# Side-chain replacements in a minibinder against a DUF4440 protein

The target was a DUF4440 domain-containing protein, and the sequence used may represent a single domain of it. The binding site lay across several β-strands and adjoining loops, where exposed hydrophobic side chains sat among charged and polar ones.

Target sequence: MLIDFVQHQLQKFDELACQIQAEPEKYITFDSVSDFYKAAWLQDFPQGTTWTATGLDDGAEQFDAIIEYRGHFLSICCAEKIVIHCGIRAE

Starting binder, 68 residues: SSGLSKEIVISQAIRRYKFYKKKNPNFTEKDIEKMVKRKLEFFRRYIEGDLDDIYKDAMRRLRKLLAQ

In silico complex, binder last:
């Protein structure tokens, strides 16, 4: 039961990450860290998903973001509005 | 299905170097390299392999490109 729930949540994460990777211009529409954290589609990820941004020292338009759930992650270059990678953390 | 490969990290390091250099024309090459290294630290736990070794390889490749 718990394993089935987690598999479903992981599938939900991977499907949304794939959608974002396929249409980055639809999702990566923000130009600041503040706007990234306000993106409505962040709430479409499974409960327990974390998201963090870099770039505060480099200026807001130059930040990257990582969205992660249980080792599955989506890495975004916000300045170039692309997905760098969708993957799974080693360990 | 896997973490950030060495080649992805090297490609991103070179792209970020060029991006930071274009955005900061008054920064020295050392300043730009420092900015790139700091950015790559953000990804450390997602990278397949040793970031410090990969970074050295990336900067070596970049310096060869700039010398041409």
């Amino acid at each position: 039961m718990l394993i089935d729930f987690v598999q479903h949540q992981l599938q939900k994460f991977d499907e949304l990450a794939c959608q974002i990777q396929a249409e980055p211009e639809k999702y990566i529409t923000f130009d600041s860290v503040s706007d990234f954290y306000k993106a409505a589609w962040l709430q479409d990820f499974p409960q327990g998903t974390t998201w963090t941004a870099t770039g505060l020292d480099d200026g807001a338009e130059q930040f990257d973001a990582i969205i992660e759930y249980r080792g599955h992650f989506l890495s975004i270059c916000c300045a170039e509005k692309i997905v760098i990678h969708c993957g799974i953390r080693a360990e | 299905s896997s973490g950030l490969s060495k080649e992805i990290v090297i490609s991103q390091a070179i792209r970020r170097y060029k991006f930071y250099k274009k955005k900061n024309p008054n920064f020295t090459e050392k300043d730009i390299e420092k900015m790139v290294k700091r950015k790559l630290e953000f990804f450390r736990r997602y990278i397949e392999g040793d970031l410090d070794d990969i970074y050295k390889d990336a900067m070596r490749r970049l310096r060869k490109l700039l010398a041409q």

The binder approached this surface with an N-terminal loop and two helices. All structures and outcomes described here were computed, and none was measured in the laboratory. Each candidate was made from the best design so far, the incumbent, and compared with it.

## 1. S2N and F43N

In the binder's loop, S2 made backbone hydrogen bonds to target H85 and I88, while F43 in helix 2 rested on target D64 and I66. Replacing both with asparagine was predicted to impair binding. N2 kept the backbone bonds, but N43 only grazed the surface, and binder K39 lost its salt bridge to D64. Reduced packing at position 43 seemed the likelier cause, although neither replacement was tested alone.

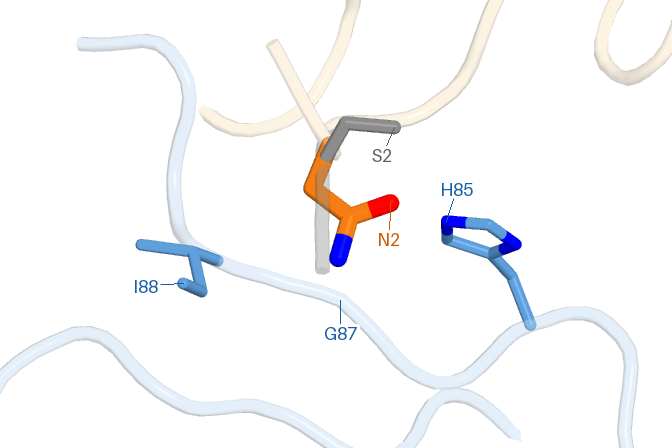
S2N beside target H85, G87 and I88, with the old side chain gray, the new one orange and target residues blue. Dashes in these pictures mark polar contacts in a single prediction; the text counts only contacts that most of the models share.

## 2. F42R

The ring of F42, in helix 2, covered target T52, A53, T54 and I66. With arginine there, the candidate was far less likely to bind, by the model. No reliable pose emerged, plausibly because this uncharged patch could not compensate for burying a charge.

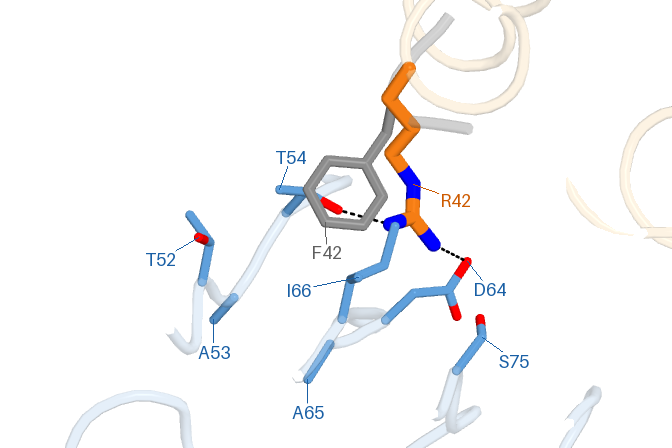
F42R near target T52, A53, T54 and I66.

## 3. K23R

K23 in helix 1 only brushed target Q62. Arginine was predicted to be tolerated, without benefit, and was not retained. It made similarly faint contact with target E61, consistent with a peripheral position that accepted either basic residue.

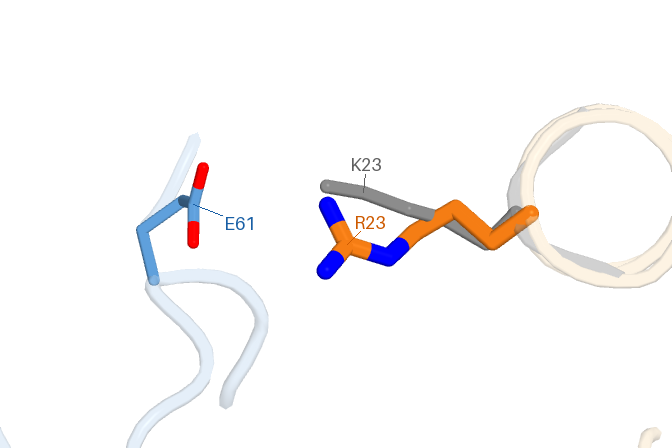
K23R near target E61, with the old binder superposed on the new pose.

## 4. G3Y

The backbone of loop residue G3 hydrogen-bonded to target H85 and I88. The tyrosine candidate greatly underperformed in silico and could not be placed with confidence. A bulky side chain may have crowded the loop or disfavored a conformation available to glycine.

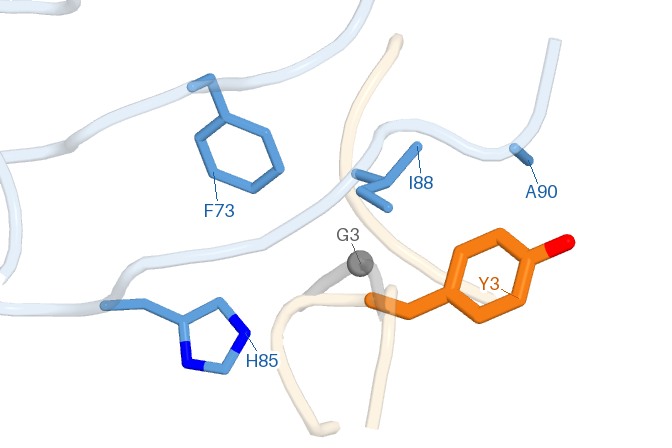
G3Y among target F73, H85, I88 and A90.

## 5. S2P and F42I

This candidate altered both S2, bonded to target H85 and I88, and F42, seated on target T52–T54 and I66. The pair was predicted to be damaging. Proline, which lacks an amide hydrogen, lost the bond to I88. Isoleucine reached only T54 and I66, and neighboring binder F43 lost its packing. Either replacement could have contributed.

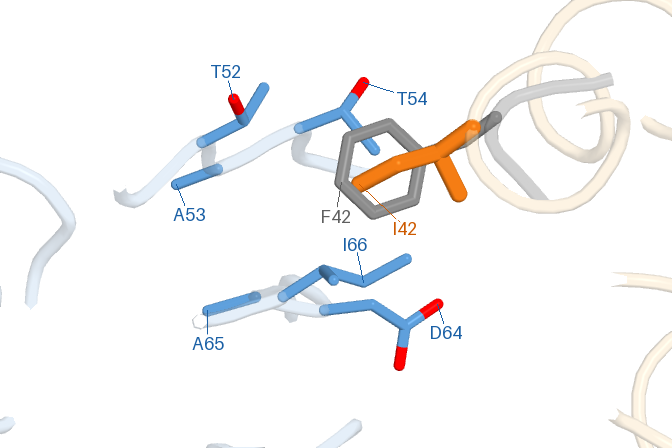
F42I against target T52, A53, T54 and I66.

## 6. F42S

Serine next replaced the F42 ring over target T52–T54 and I66. Predicted binding was severely impaired, and the pose was uncertain. A small hydroxyl side chain presumably could not supply the broad nonpolar surface of phenylalanine.

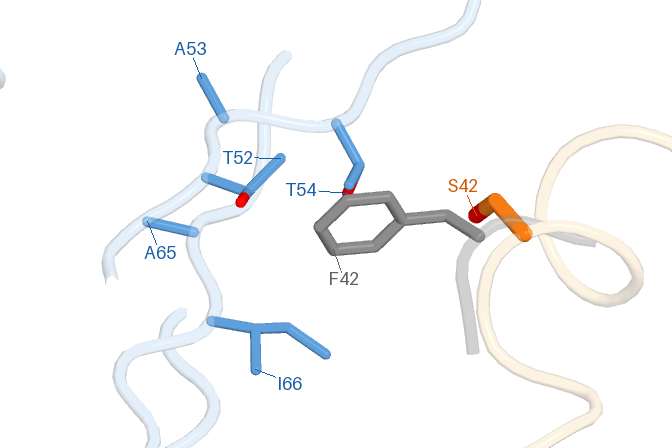
F42S with target T52, A53, T54, A65 and I66.

## 7. L4R

Loop residue L4 lay against target F73 and H85. By the model, arginine made binding much less likely. No dependable complex was obtained, suggesting that a long, charged side chain fitted poorly against these rings.

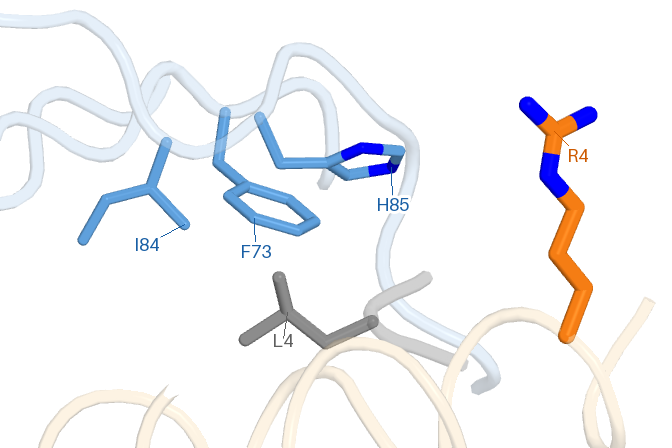
L4R near target F73, I84 and H85, with the variant superposed on the earlier pose.

## 8. I8Y

I8 in helix 1 leaned on target H85. Its tyrosine replacement underperformed in silico. The binder shifted, with Y8 touching target I84 and hydrogen-bonding to target D64. The new contacts apparently did not repay the losses, which included the bond from binder G3 to target I88 and the salt bridge from binder R15 to target E80.

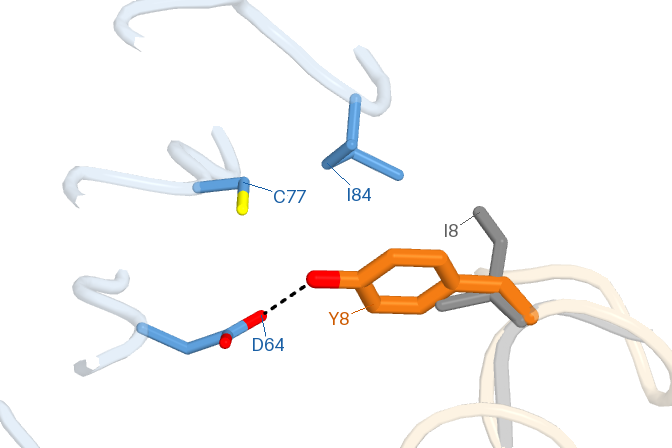
I8Y near target D64, C77 and I84, with the old binder superposed on the new pose.

## 9. L4N

Asparagine, similar in size to leucine but polar, replaced L4 beside target F73 and H85. This was predicted to be highly damaging and left no trustworthy pose. Together with L4R, it suggested that the position depended on hydrophobic character.

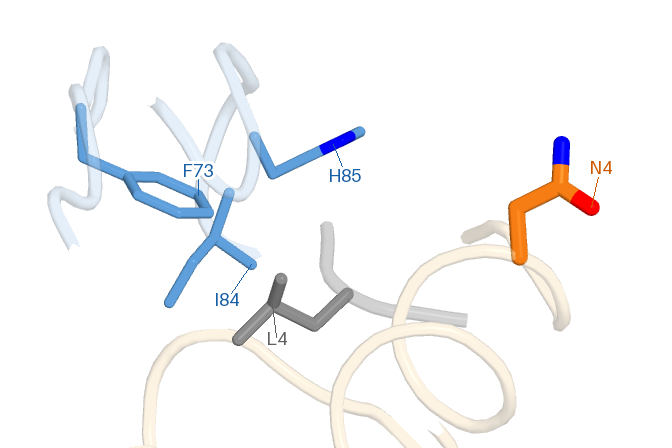
L4N near target F73, I84 and H85, with the variant overlaid on the earlier pose.

## 10. R16K

R16 in helix 1 formed a salt bridge with target D64. Lysine was predicted to improve binding, and this candidate displaced the starting design as incumbent. K16 kept the bridge, binder K39 lost its own to D64, and binder F42 gained contact with target A65. The smaller cation may have let the helices settle more favorably.

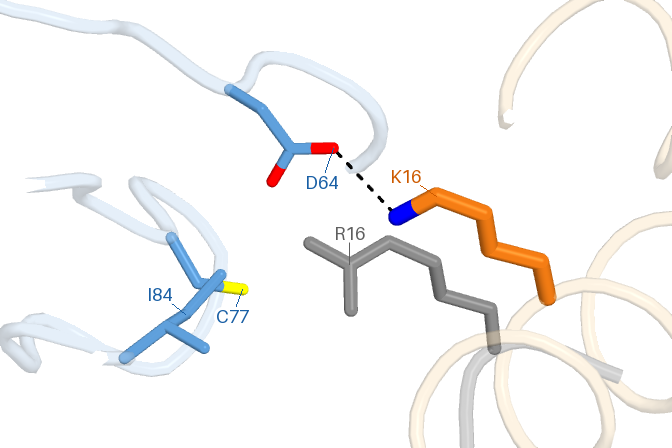
R16K beside target D64, C77 and I84.

## 11. K39H and F43H

Histidines replaced two helix 2 residues: K39, now paired with target D58, and F43, resting on target D64 and I66. The candidate outperformed the incumbent by a wide margin in silico, and both replacements were carried forward.

H39 only skimmed target D64 and C77, while H43 still lay against D64. The pose shifted, bringing binder Q12 onto target C77 and binder R15 onto target K81 and V83, at the cost of backbone bonds from the loop. The gain may have come from this reseating, but could not be assigned to either histidine alone.

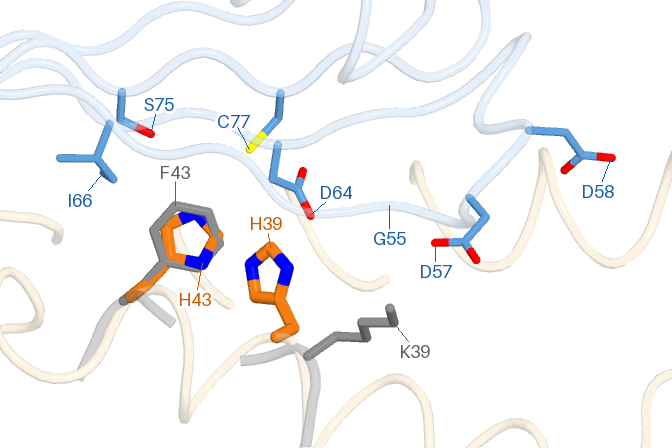
K39H and F43H with target residues including D58, D64, I66 and C77.

## 12. H39Y

Tyrosine replaced the newly installed H39, which lightly touched target D64 and C77. The result was far less likely to bind, by the model. Y39 itself made little contact, but the helix 1 contacts with target C77 and V83 disappeared as the loop's bonds returned. The larger ring may have been incompatible with the shifted pose.

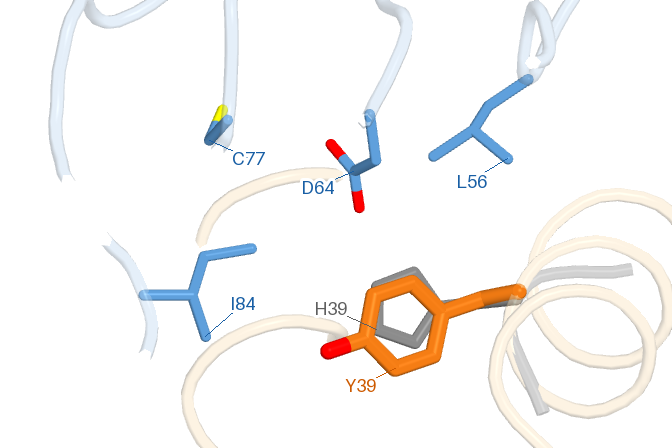
H39Y near target L56, D64, C77 and I84.

## 13. F42Q

In the incumbent, F42 spanned target T52–T54 and D64–I66. Glutamine was predicted to impair binding greatly. It retained packing only with T54, and helix 1 again lost target C77 and V83. As with the earlier replacements here, loss of the broad aromatic face was the probable cause.

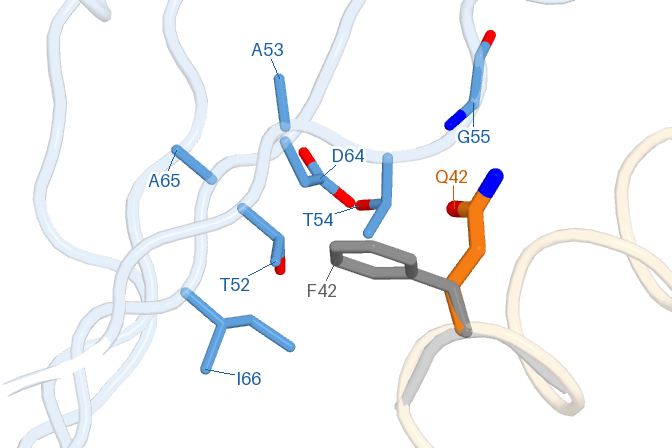
F42Q over target T52–G55 and D64–I66.

## 14. R15M and K16R

Binder R15 lay along target K81 and V83, despite sharing the charge of K81, and binder K16 paired with target D64. Changing them to methionine and arginine was predicted to be strongly damaging. M15 moved to target E80 and I82, while binder F19 and K22 lost their contacts with E80. R16 kept the salt bridge but reversed an earlier favorable replacement, so both changes may have mattered.

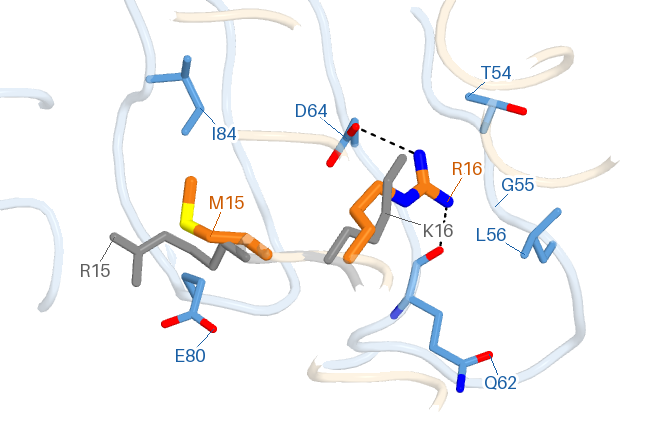
R15M and K16R with target residues including Q62, D64, E80 and I84.

## 15. L4H and R38M

L4 sat against target F73 and H85, whereas R38 in helix 2 scarcely reached target T54 and G55. In silico, the double replacement underperformed badly. H4 kept its neighbors and added a hydrogen bond to target S75, and M38 met target L56, but helix 1 lost target C77 and V83. Polarity at position 4 was again a plausible cause, though an effect of R38M could not be excluded.

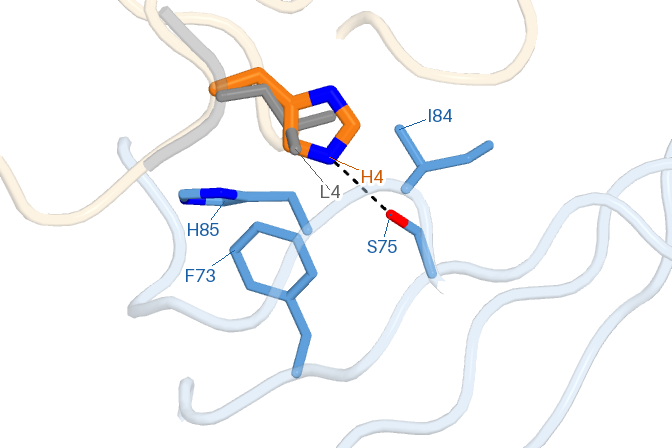
L4H among target F73, S75, I84 and H85.

## 16. G3W and Y20T

G3 now made only slight contact with target F73 and I88, while Y20 in helix 1 both touched and hydrogen-bonded to target Q62. The model found this candidate much less likely to bind. W3 reached target R89 and A90, and T20 kept the hydrogen bond without the packing. Binder R15 also left target V83. Added bulk in the loop, lost bulk in the helix, or both could have been responsible.

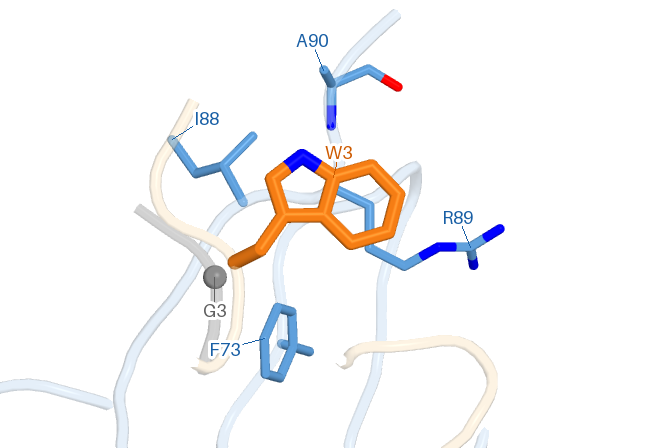
G3W beside target F73, I88, R89 and A90.

## 17. K22L and Y46M

K22 in helix 1 formed a salt bridge with target E80. Y46 in helix 2 nestled among target I66, E68, F73 and R89, hydrogen-bonding to E68. Replacing both was predicted to impair binding severely. L22 had no persistent contact, M46 kept the packing without the hydrogen bond, and helix 1 lost target C77 and V83. The missing polar interactions probably mattered, although their contributions were not separated.

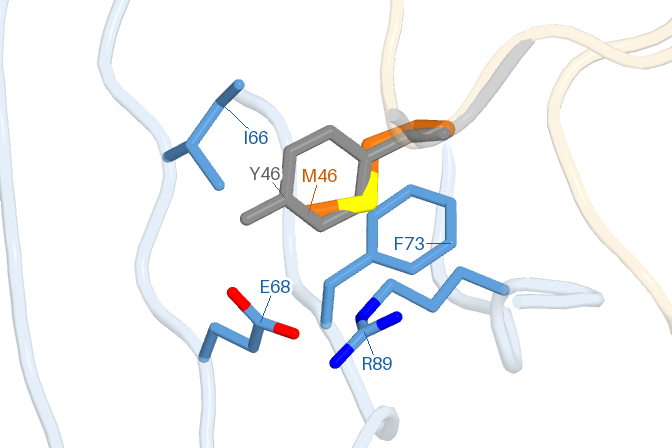
Y46M among target I66, E68, F73 and R89.

## 18. R15E and R45A

Both binder arginines lay against like charges, R15 at target K81 and R45, in helix 2, at target R89. Their replacement was predicted to be tolerated, with essentially no change, and the incumbent stood. E15 still contacted target K81 and V83 and hydrogen-bonded to the target backbone at E80 and K81, while A45 hardly reached R89. Relief of repulsion may have been minor, or offset by lost packing.

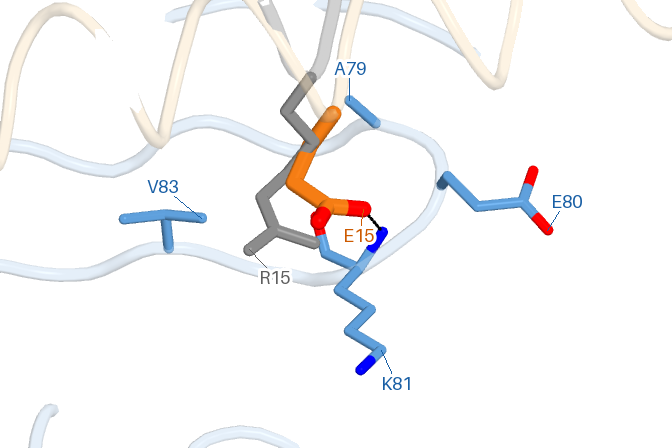
R15E beside target A79, E80, K81 and V83.

## The resulting design and the target's preferences

The best design was candidate 11, carrying R16K, K39H and F43H. Its interface was confidently predicted, and by the model it was far more likely to bind than the starting design.

Final binder: SSGLSKEIVISQAIRKYKFYKKKNPNFTEKDIEKMVKRHLEFHRRYIEGDLDDIYKDAMRRLRKLLAQ

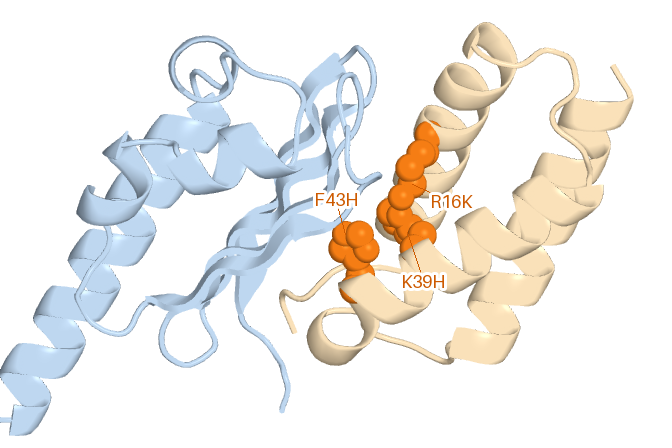
The final complex, with the target pale blue, the binder pale orange and side chains that differ from the start shown as orange spheres.

The predictions most clearly favored two hydrophobic anchors on the binder: phenylalanine at position 42, across target T52–T54 and D64–I66, and leucine at position 4, against target F73 and H85. Polar or charged replacements at either were disfavored, as were large aromatics in place of binder G3 or I8.

Around target D64, the model preferred lysine to arginine at binder position 16 and histidines together at 39 and 43, while tyrosine at 39 was strongly disfavored. Paired replacements gave weaker support for keeping binder Y20 on target Q62, binder K22 beside target E80 and the hydrogen bond from binder Y46 to target E68.

Binder position 15 appeared to accept either charge. Its contact with target V83 was absent from every damaging candidate made from the final design, and may have marked the preferred pose. Overall, the predictions favored preserving that pose and its anchors over adding isolated hydrogen bonds or peripheral contacts.